# Side-chain changes in a minibinder against a bacterial DUF2190 protein

The starting design was an 80-residue helical minibinder that could not be placed with confidence on its target, a bacterial DUF2190 domain-containing protein. All structures and effects described here came from comparing computed models, and none was measured.

Target sequence: MTGTSAQGTKGFKAGGAIGARLFIKFGSADDSVVQGAAATDLLIGVSTDISADSGEPVDVHTDGIREIIYGGNVTRGAKLTSDASGKAITAAPAQGVNNQIGGIAMVSGVSGDIGLVKIAPSTMQGA

Starting binder sequence: EDLMERMLEQMRRLMRMLDPSDPEGREFSRILRRFDREYTERVARGEGLDPFSDAEVEKILRDLKEIERRHKARKRREGQ

The predicted pose of the binder on its target:
């Protein structure tokens, strides 16, 4: 029996403006984070429903099933990566290219929808 | 339309409704953590991206609906 695991939410410093319900990556300083901006960005989690301005404290969900904004058409089960704005899109890496996956889509949706992601970081190489 | 989708929509509803410090919120958090762990383990074992049976999903959905029912009943009592 494992003990009570901590809620997978950790506090950081916003390295730029961070919107709600977006993929998050590490920023330039050790304690800073910024929104994901590309399918190659190593994603650490998803922002909460609270946005932050640069320099403010910000919480990031690092595990669990969390709300996320979709940036395109998503089918349940899709492996999700970041678009330029930190929104979740279905990973479609070109042959031999790695995309960094933030998690798995738990519900289907279209661009602009608030969907659900099971946070599960991994790397997906295009075939 | 799909049972898994209905169950996940109920989870989403409870995420917005429940306070994690309340008894129902704590119970909901336990269900979410168990679901997350079991989903991860079954997918890792190669059981596909939809690894739960209809019976398993239906049970989780019933448990989530019961949590909502108890939450609303307690809020009614506390409002008097």
């Amino acid at each position: 029996m494992t003990g009570t695991s901590a809620q997978g939410t950790k506090g950081f410093k916003a390295g730029g403006a961070i919107g709600a319900r977006l993929f998050i990556k590490f920023g330039s300083a050790d304690d800073s984070v910024v929104q994901g901006a590309a399918a190659t960005d190593l994603l650490i989690g998803v922002s909460t429903d609270i946005s932050a301005d640069s320099g403010e404290p910000v919480d990031v969900h690092t595990d669990g099933i969390r709300e996320i904004i979709y940036g395109g058409n998503v089918t349940r089960g899709a492996k999700l990566t970041s678009d330029a704005s930190g929104k979740a899109i279905t990973a479609a890496p070109a042959q031999g290219v790695n995309n960094q996956i933030g998690g798995i889509a738990m519900v289907s949706g279209v661009s602009g929808d608030i969907g659900l992601v099971k946070i599960a970081p991994s790397t997906m190489q295009g075939a | 339309e799909d049972l898994m989708e209905r169950m996940l929509e109920q989870m989403r509803r409870l995420m917005r409704m429940l306070d994690p410090s309340d008894p129902e919120g704590r119970e909901f958090s336990r269900i979410l953590r168990r679901f997350d762990r079991e989903y991860t383990e079954r997918v890792a074992r190669g059981e596909g991206l939809d690894p739960f049976s209809d019976a398993e999903v239906e049970k989780i959905l019933r448990d989530l609906k019961e949590i909502e029912r108890r939450h609303k009943a307690r809020k009614r009592r506390e409002g008097q």

Every change was made in the binder. Each design was built on the current lead, the best design up to that point, and compared with it.

## 1. Leu8Met/Tyr39Trp

Leu8 in helix 1 and Tyr39 in helix 2 had no assignable contacts in the starting design. Changing both was predicted to strengthen binding greatly, and this design became the current lead. Met8 packed against target Ile65 and Met106, and Trp39 against target Ile104 and Met106. A flexible chain and a larger ring probably suited this hydrophobic patch, though their contributions could not be separated.

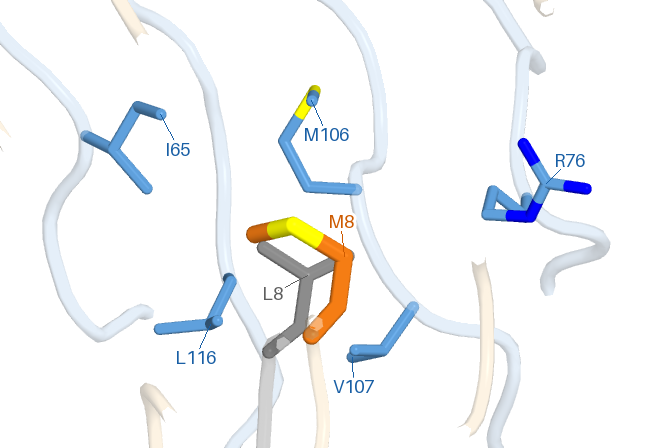
Leu8Met, with the old side chain in gray, the new one in orange and target residues, including Ile65 and Met106, in blue. Only one of the repeated predictions is pictured each time, with dashes for its possible hydrogen bonds; a bond that most other predictions lack is treated as absent in the text.

## 2. Arg33Glu/Asp50Asn

Arg33 in helix 2 had no consistent partner, while the binder's loop residue Asp50 formed a salt bridge with target Arg76. The pair of changes was predicted to be deleterious. Glu33 only grazed target Gln7, and Asn50 hydrogen-bonded to Arg76. Losing the charge pairing may have mattered, as may the charge reversal at position 33.

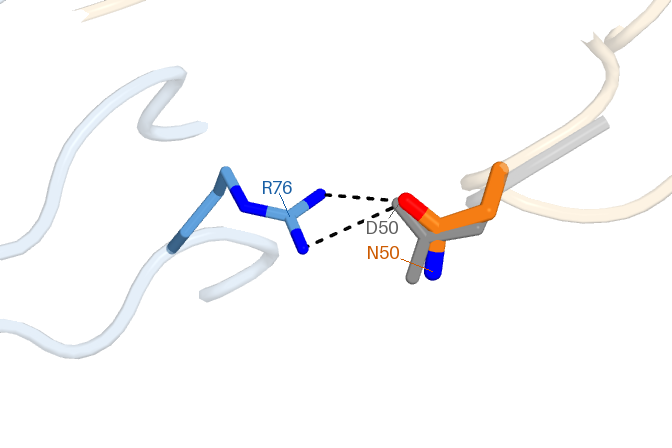
Asp50Asn beside target Arg76.

## 3. Met8Ile/Arg12Asp

In helix 1, Met8 lay against target Ile65 and Met106, while Arg12 touched target Leu116 and hydrogen-bonded to the backbone of target Ile114. This design was expected to be a much weaker binder. It had no reliable placement, perhaps because branched isoleucine fitted poorly or because aspartate brought a charge close to nonpolar side chains.

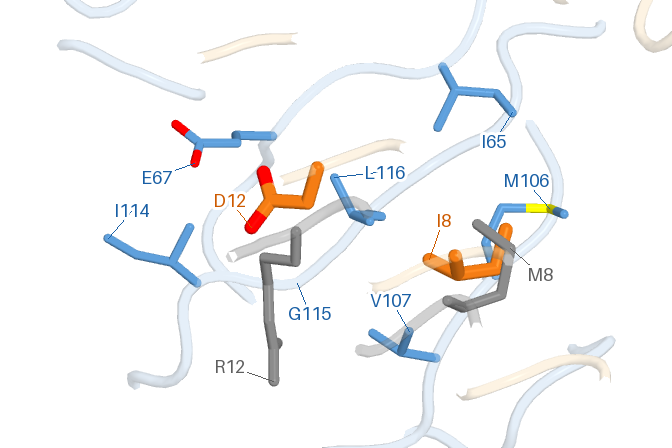
Met8Ile/Arg12Asp with target Ile65, Met106, Ile114 and Leu116.

## 4. Trp39Asn/Asp50Glu

Trp39 covered target Ile104 and Met106, and Asp50 paired with target Arg76. Replacing them was predicted to weaken binding severely, and the binder's position became uncertain. Small, polar asparagine probably could not cover the hydrophobic patch, although the longer acid at position 50 could also have been responsible.

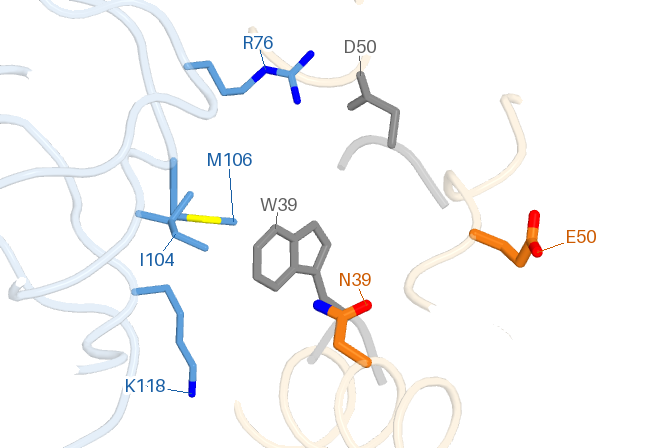
Trp39Asn/Asp50Glu overlaid on the earlier design's pose, with target Arg76, Ile104 and Met106.

## 5. Trp39Phe

Trp39, which rested on target Ile104 and Met106, was next changed alone. The result was expected to be a weaker binder. Phe39 kept Met106 but lost Ile104, suggesting that the smaller ring could not span both. Gains elsewhere, binder Glu5 packing on target Arg76 and binder Thr40 hydrogen-bonding to target Lys118, did not compensate.

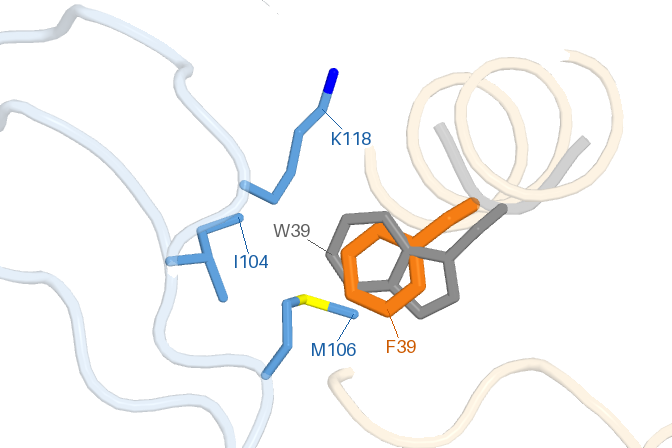
Trp39Phe among target Ile104, Met106 and Lys118.

## 6. Glu5Gly/Asp36Ile

Glu5 in helix 1 formed a salt bridge with target Arg76, touched target Val107 and Ser108, and hydrogen-bonded to the Ser108 backbone. Asp36 in helix 2 lay against target Ile65 and Lys118, pairing with the lysine's charge. The changes were predicted to be strongly deleterious, and no dependable binding mode remained. Removing both acids was a plausible cause, and glycine may also have loosened the helix.

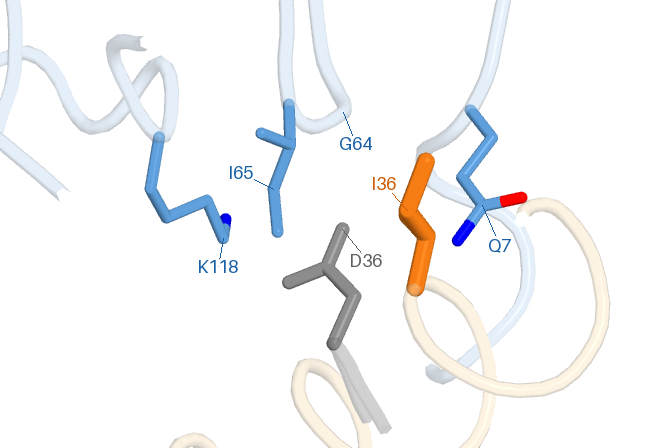
Asp36Ile near target Ile65 and Lys118.

## 7. Met4Trp

Met4 in helix 1 leaned on target Arg76. Tryptophan here was predicted to weaken binding. It kept that contact and hydrogen-bonded to the backbone of target Met106, while binder Arg12 and Thr40 gained contacts with target Glu67 and Lys118, respectively. However, binder Glu5 lost its Arg76 salt bridge, Val107 packing and Ser108 backbone bond, so the bulky ring may have displaced a more useful neighbour.

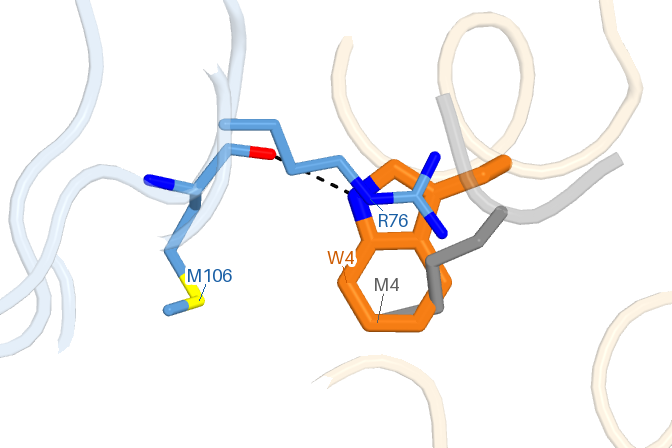
Met4Trp beside target Arg76 and Met106.

## 8. Met15Val

Met15 in helix 1 contacted target Ile65 and Leu116. Valine was predicted to be beneficial, and this design became the current lead. Val15 sat against target Glu67, and binder Arg12 reached target Val107. Binder Glu5 lost its Val107 packing and Ser108 backbone bond, and binder Met8 lost Ile65. The smaller side chain may have let the helix settle differently, but the contacts did not clearly explain the gain.

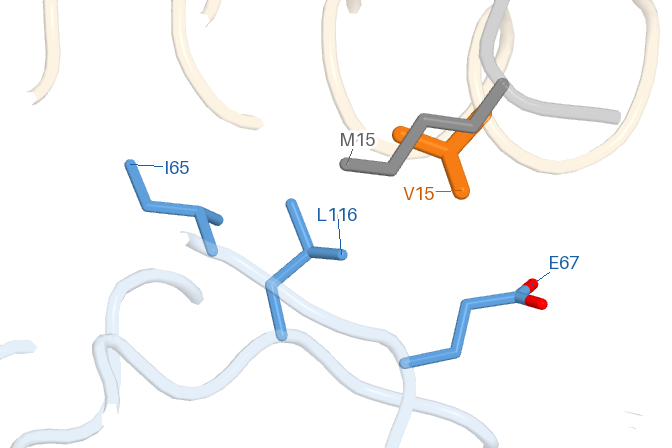
Met15Val with target Ile65, Glu67 and Leu116.

## 9. Met4Gln/Glu5Asp

Both old residues engaged target Arg76, Met4 by packing and Glu5 through a salt bridge. The new design was expected to bind more weakly. Asp5 kept the bridge and binder Val15 gained target Leu116, but Gln4 hardly reached Arg76. Poorer packing around the arginine or the acid's shorter reach could have been the cause.

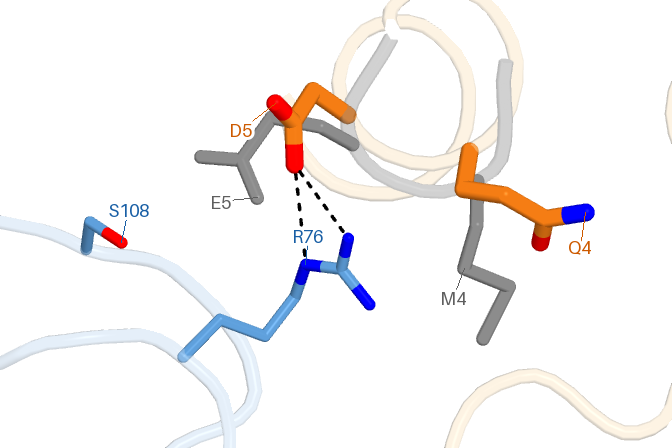
Met4Gln/Glu5Asp near target Arg76 and Ser108.

## 10. Glu9Asn/Phe35Thr

Glu9 in helix 1 only brushed target Val107 and Ser108, whereas Phe35 in helix 2 packed against target Ile65 and Met106. Together the changes were predicted to weaken binding sharply, leaving no trustworthy model of the complex. Removing the ring from the hydrophobic patch seemed the likelier reason, though it was not tested alone.

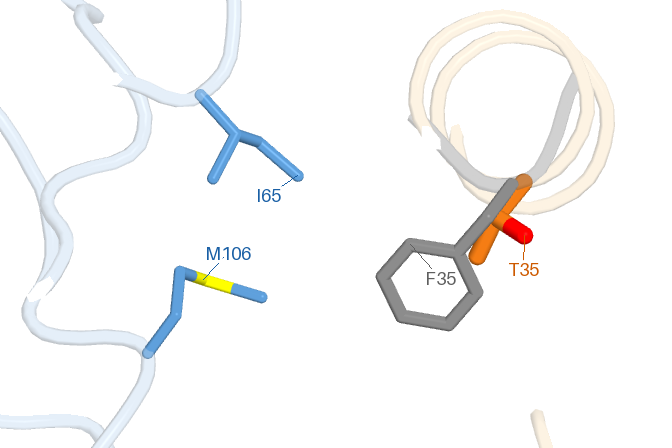
Phe35Thr superimposed on the earlier design's pose, with target Ile65 and Met106.

## 11. Met8Val/Glu9Phe

Met8 rested on target Met106, and Glu9 skimmed target Val107 and Ser108. This combination was predicted to be highly deleterious, and the binder could not be placed reliably. Valine, like leucine and isoleucine, may have lacked methionine's reach and flexibility, but every comparison at position 8 included a second change.

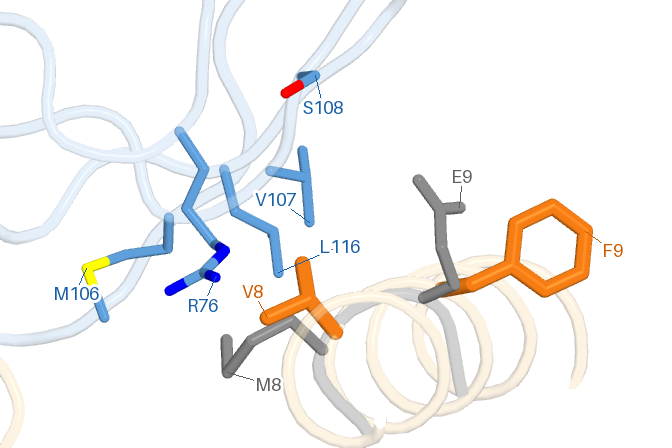
Met8Val/Glu9Phe overlaid on the earlier design's pose, with target Met106, Val107 and Ser108.

## 12. Arg16Lys/Arg33His

Arg16 in helix 1 touched target Ile114 and Glu67, forming a salt bridge with the latter, and lay near the like charge of target Arg21. Arg33 grazed target Gln7. The design was expected to be a far weaker binder. Lys16 scarcely reached Glu67, and His33 had no steady partner. Lost packing on Ile114 may have contributed, although an effect of histidine could not be excluded.

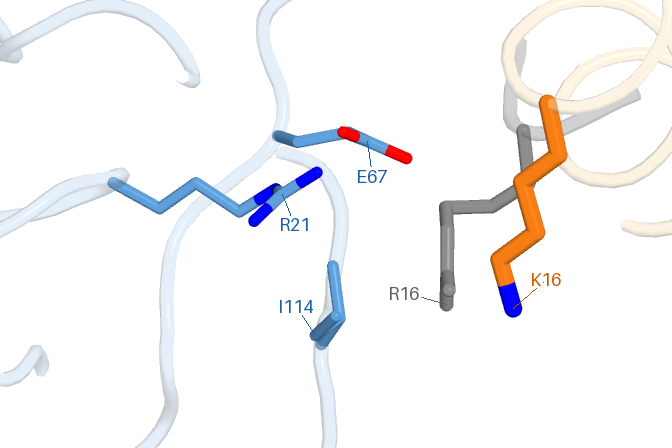
Arg16Lys among target Arg21, Glu67 and Ile114.

## 13. Arg12Trp/Asp36Trp

Arg12 contacted target Val107, Leu116 and the Ile114 backbone, while Asp36 touched target Ile65 and paired with target Lys118. The two tryptophans were predicted to weaken binding greatly. No convincing arrangement emerged, possibly because the large rings crowded the interface or because the Lys118 salt bridge was gone.

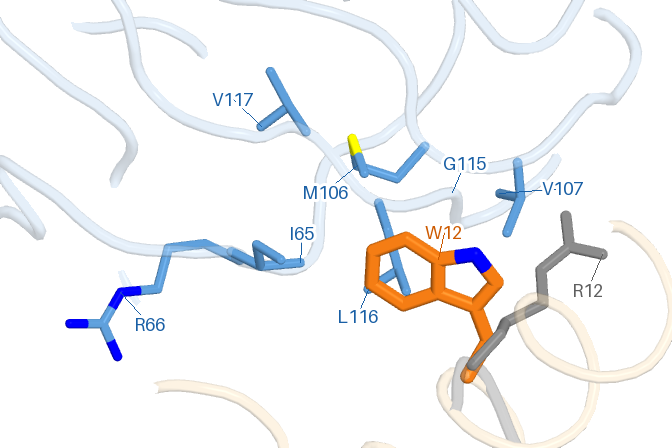
Arg12Trp superimposed on the earlier design's pose, with target Met106, Val107 and Leu116.

## 14. Arg16Leu

Arg16, paired with target Glu67 and lying against target Ile114 near Arg21, was now changed alone. Leucine was predicted to be neutral and was not carried forward. It retained the Ile114 packing, and binder Val15 gained target Leu116. Relief from repulsion by Arg21 may have offset the lost salt bridge.

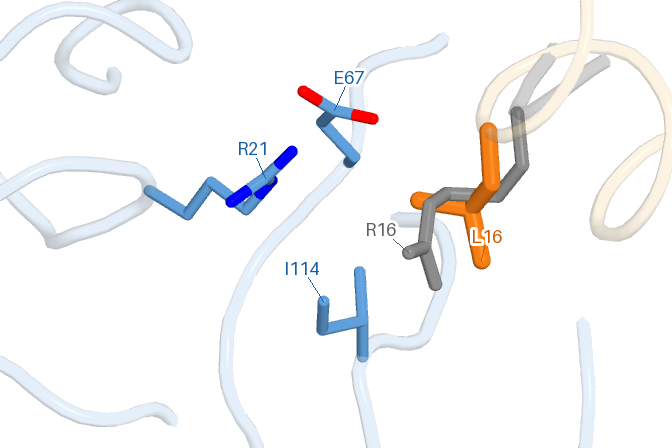
Arg16Leu with target Arg21, Glu67 and Ile114.

## 15. Asp50Glu

Asp50 linked the binder's loop to target Arg76 through a salt bridge. Lengthening it by one methylene group was predicted to be strongly deleterious. Glu50 still formed the bridge, so the contacts did not explain the loss. The loop may have depended on aspartate's shorter geometry.

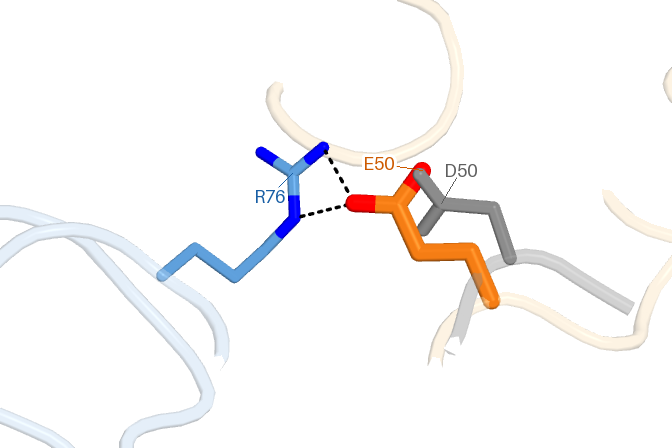
Asp50Glu beside target Arg76.

## 16. Arg33Lys

Arg33 made only glancing contact with target Gln7. Lysine was predicted to leave binding about the same, and the current lead was retained. Lys33 had no consistent target partner, as might be expected for a conservative change at the edge of the interface.

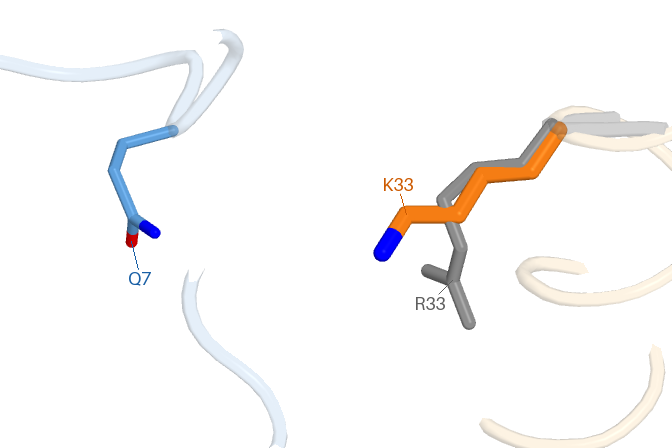
Arg33Lys with target Gln7.

## 17. Glu9Arg/Arg12Leu

Glu9 barely reached target Val107 and Ser108, while Arg12 lay against target Val107 and Leu116 and hydrogen-bonded to the Ile114 backbone. This design was expected to be a stronger binder and became the current lead. Arg9 packed on Val107 and bonded to the Ser108 backbone, and Leu12 lay across target Ile114, Gly115 and Leu116. Binder Glu5 regained Val107 and bonded to both the backbone and side chain of Ser108, while binder Arg16 lost its packing on target Glu67. Better nonpolar coverage of the strand and added hydrogen bonds to the loop probably helped, but neither change was isolated.

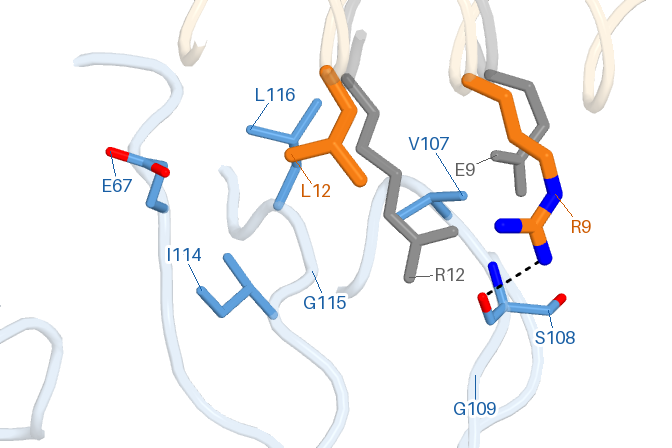
Glu9Arg/Arg12Leu with target Val107, Ser108, Ile114, Gly115 and Leu116.

## The final design

Design 17 ranked best overall, carrying Leu8Met/Glu9Arg/Arg12Leu/Met15Val/Tyr39Trp. Its interface was modelled with confidence, and it was expected to be a much stronger binder than the starting design.

Final binder sequence: EDLMERMMRQMLRLVRMLDPSDPEGREFSRILRRFDREWTERVARGEGLDPFSDAEVEKILRDLKEIERRHKARKRREGQ

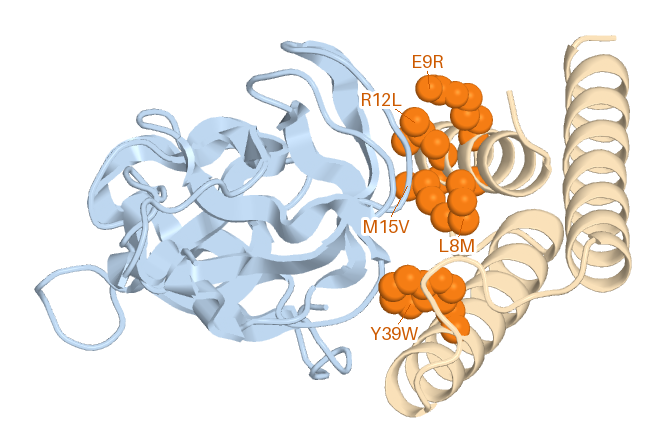
The whole final complex, with the target in pale blue, the binder in pale orange and side chains that differ from the start as orange spheres.

## What this target wants from a binder

The predictions favored hydrophobic coverage of target Ile65, Ile104 and Met106, supplied by binder Met8, Leu32, Phe35 and Trp39. Tryptophan outperformed phenylalanine at position 39, whereas support for Met8 and Phe35 came only from paired changes, and Leu32 was never varied. Along the target's strands, the preferred design placed Leu12 over Ile114 to Leu116 and a compact valine at position 15. Position 16 accepted arginine or leucine, both of which reached target Ile114.

Around this core, the models favored well-placed polar groups. Binder Asp2, Glu5 and Asp50 paired with target Arg76, with binder Met4 packed against it, and binder Asp36 paired with target Lys118. Binder Glu5 and Arg9 hydrogen-bonded to the target's loop at Ser108.

The predictions argued against tryptophan at position 4 and especially glutamate at position 50, where keeping the charge was not enough. With less certainty, because the changes came in pairs, they also disfavored branched residues at 8, aspartate or tryptophan at 12, Arg16Lys/Arg33His, and the loss of Glu5, Phe35 or Asp36.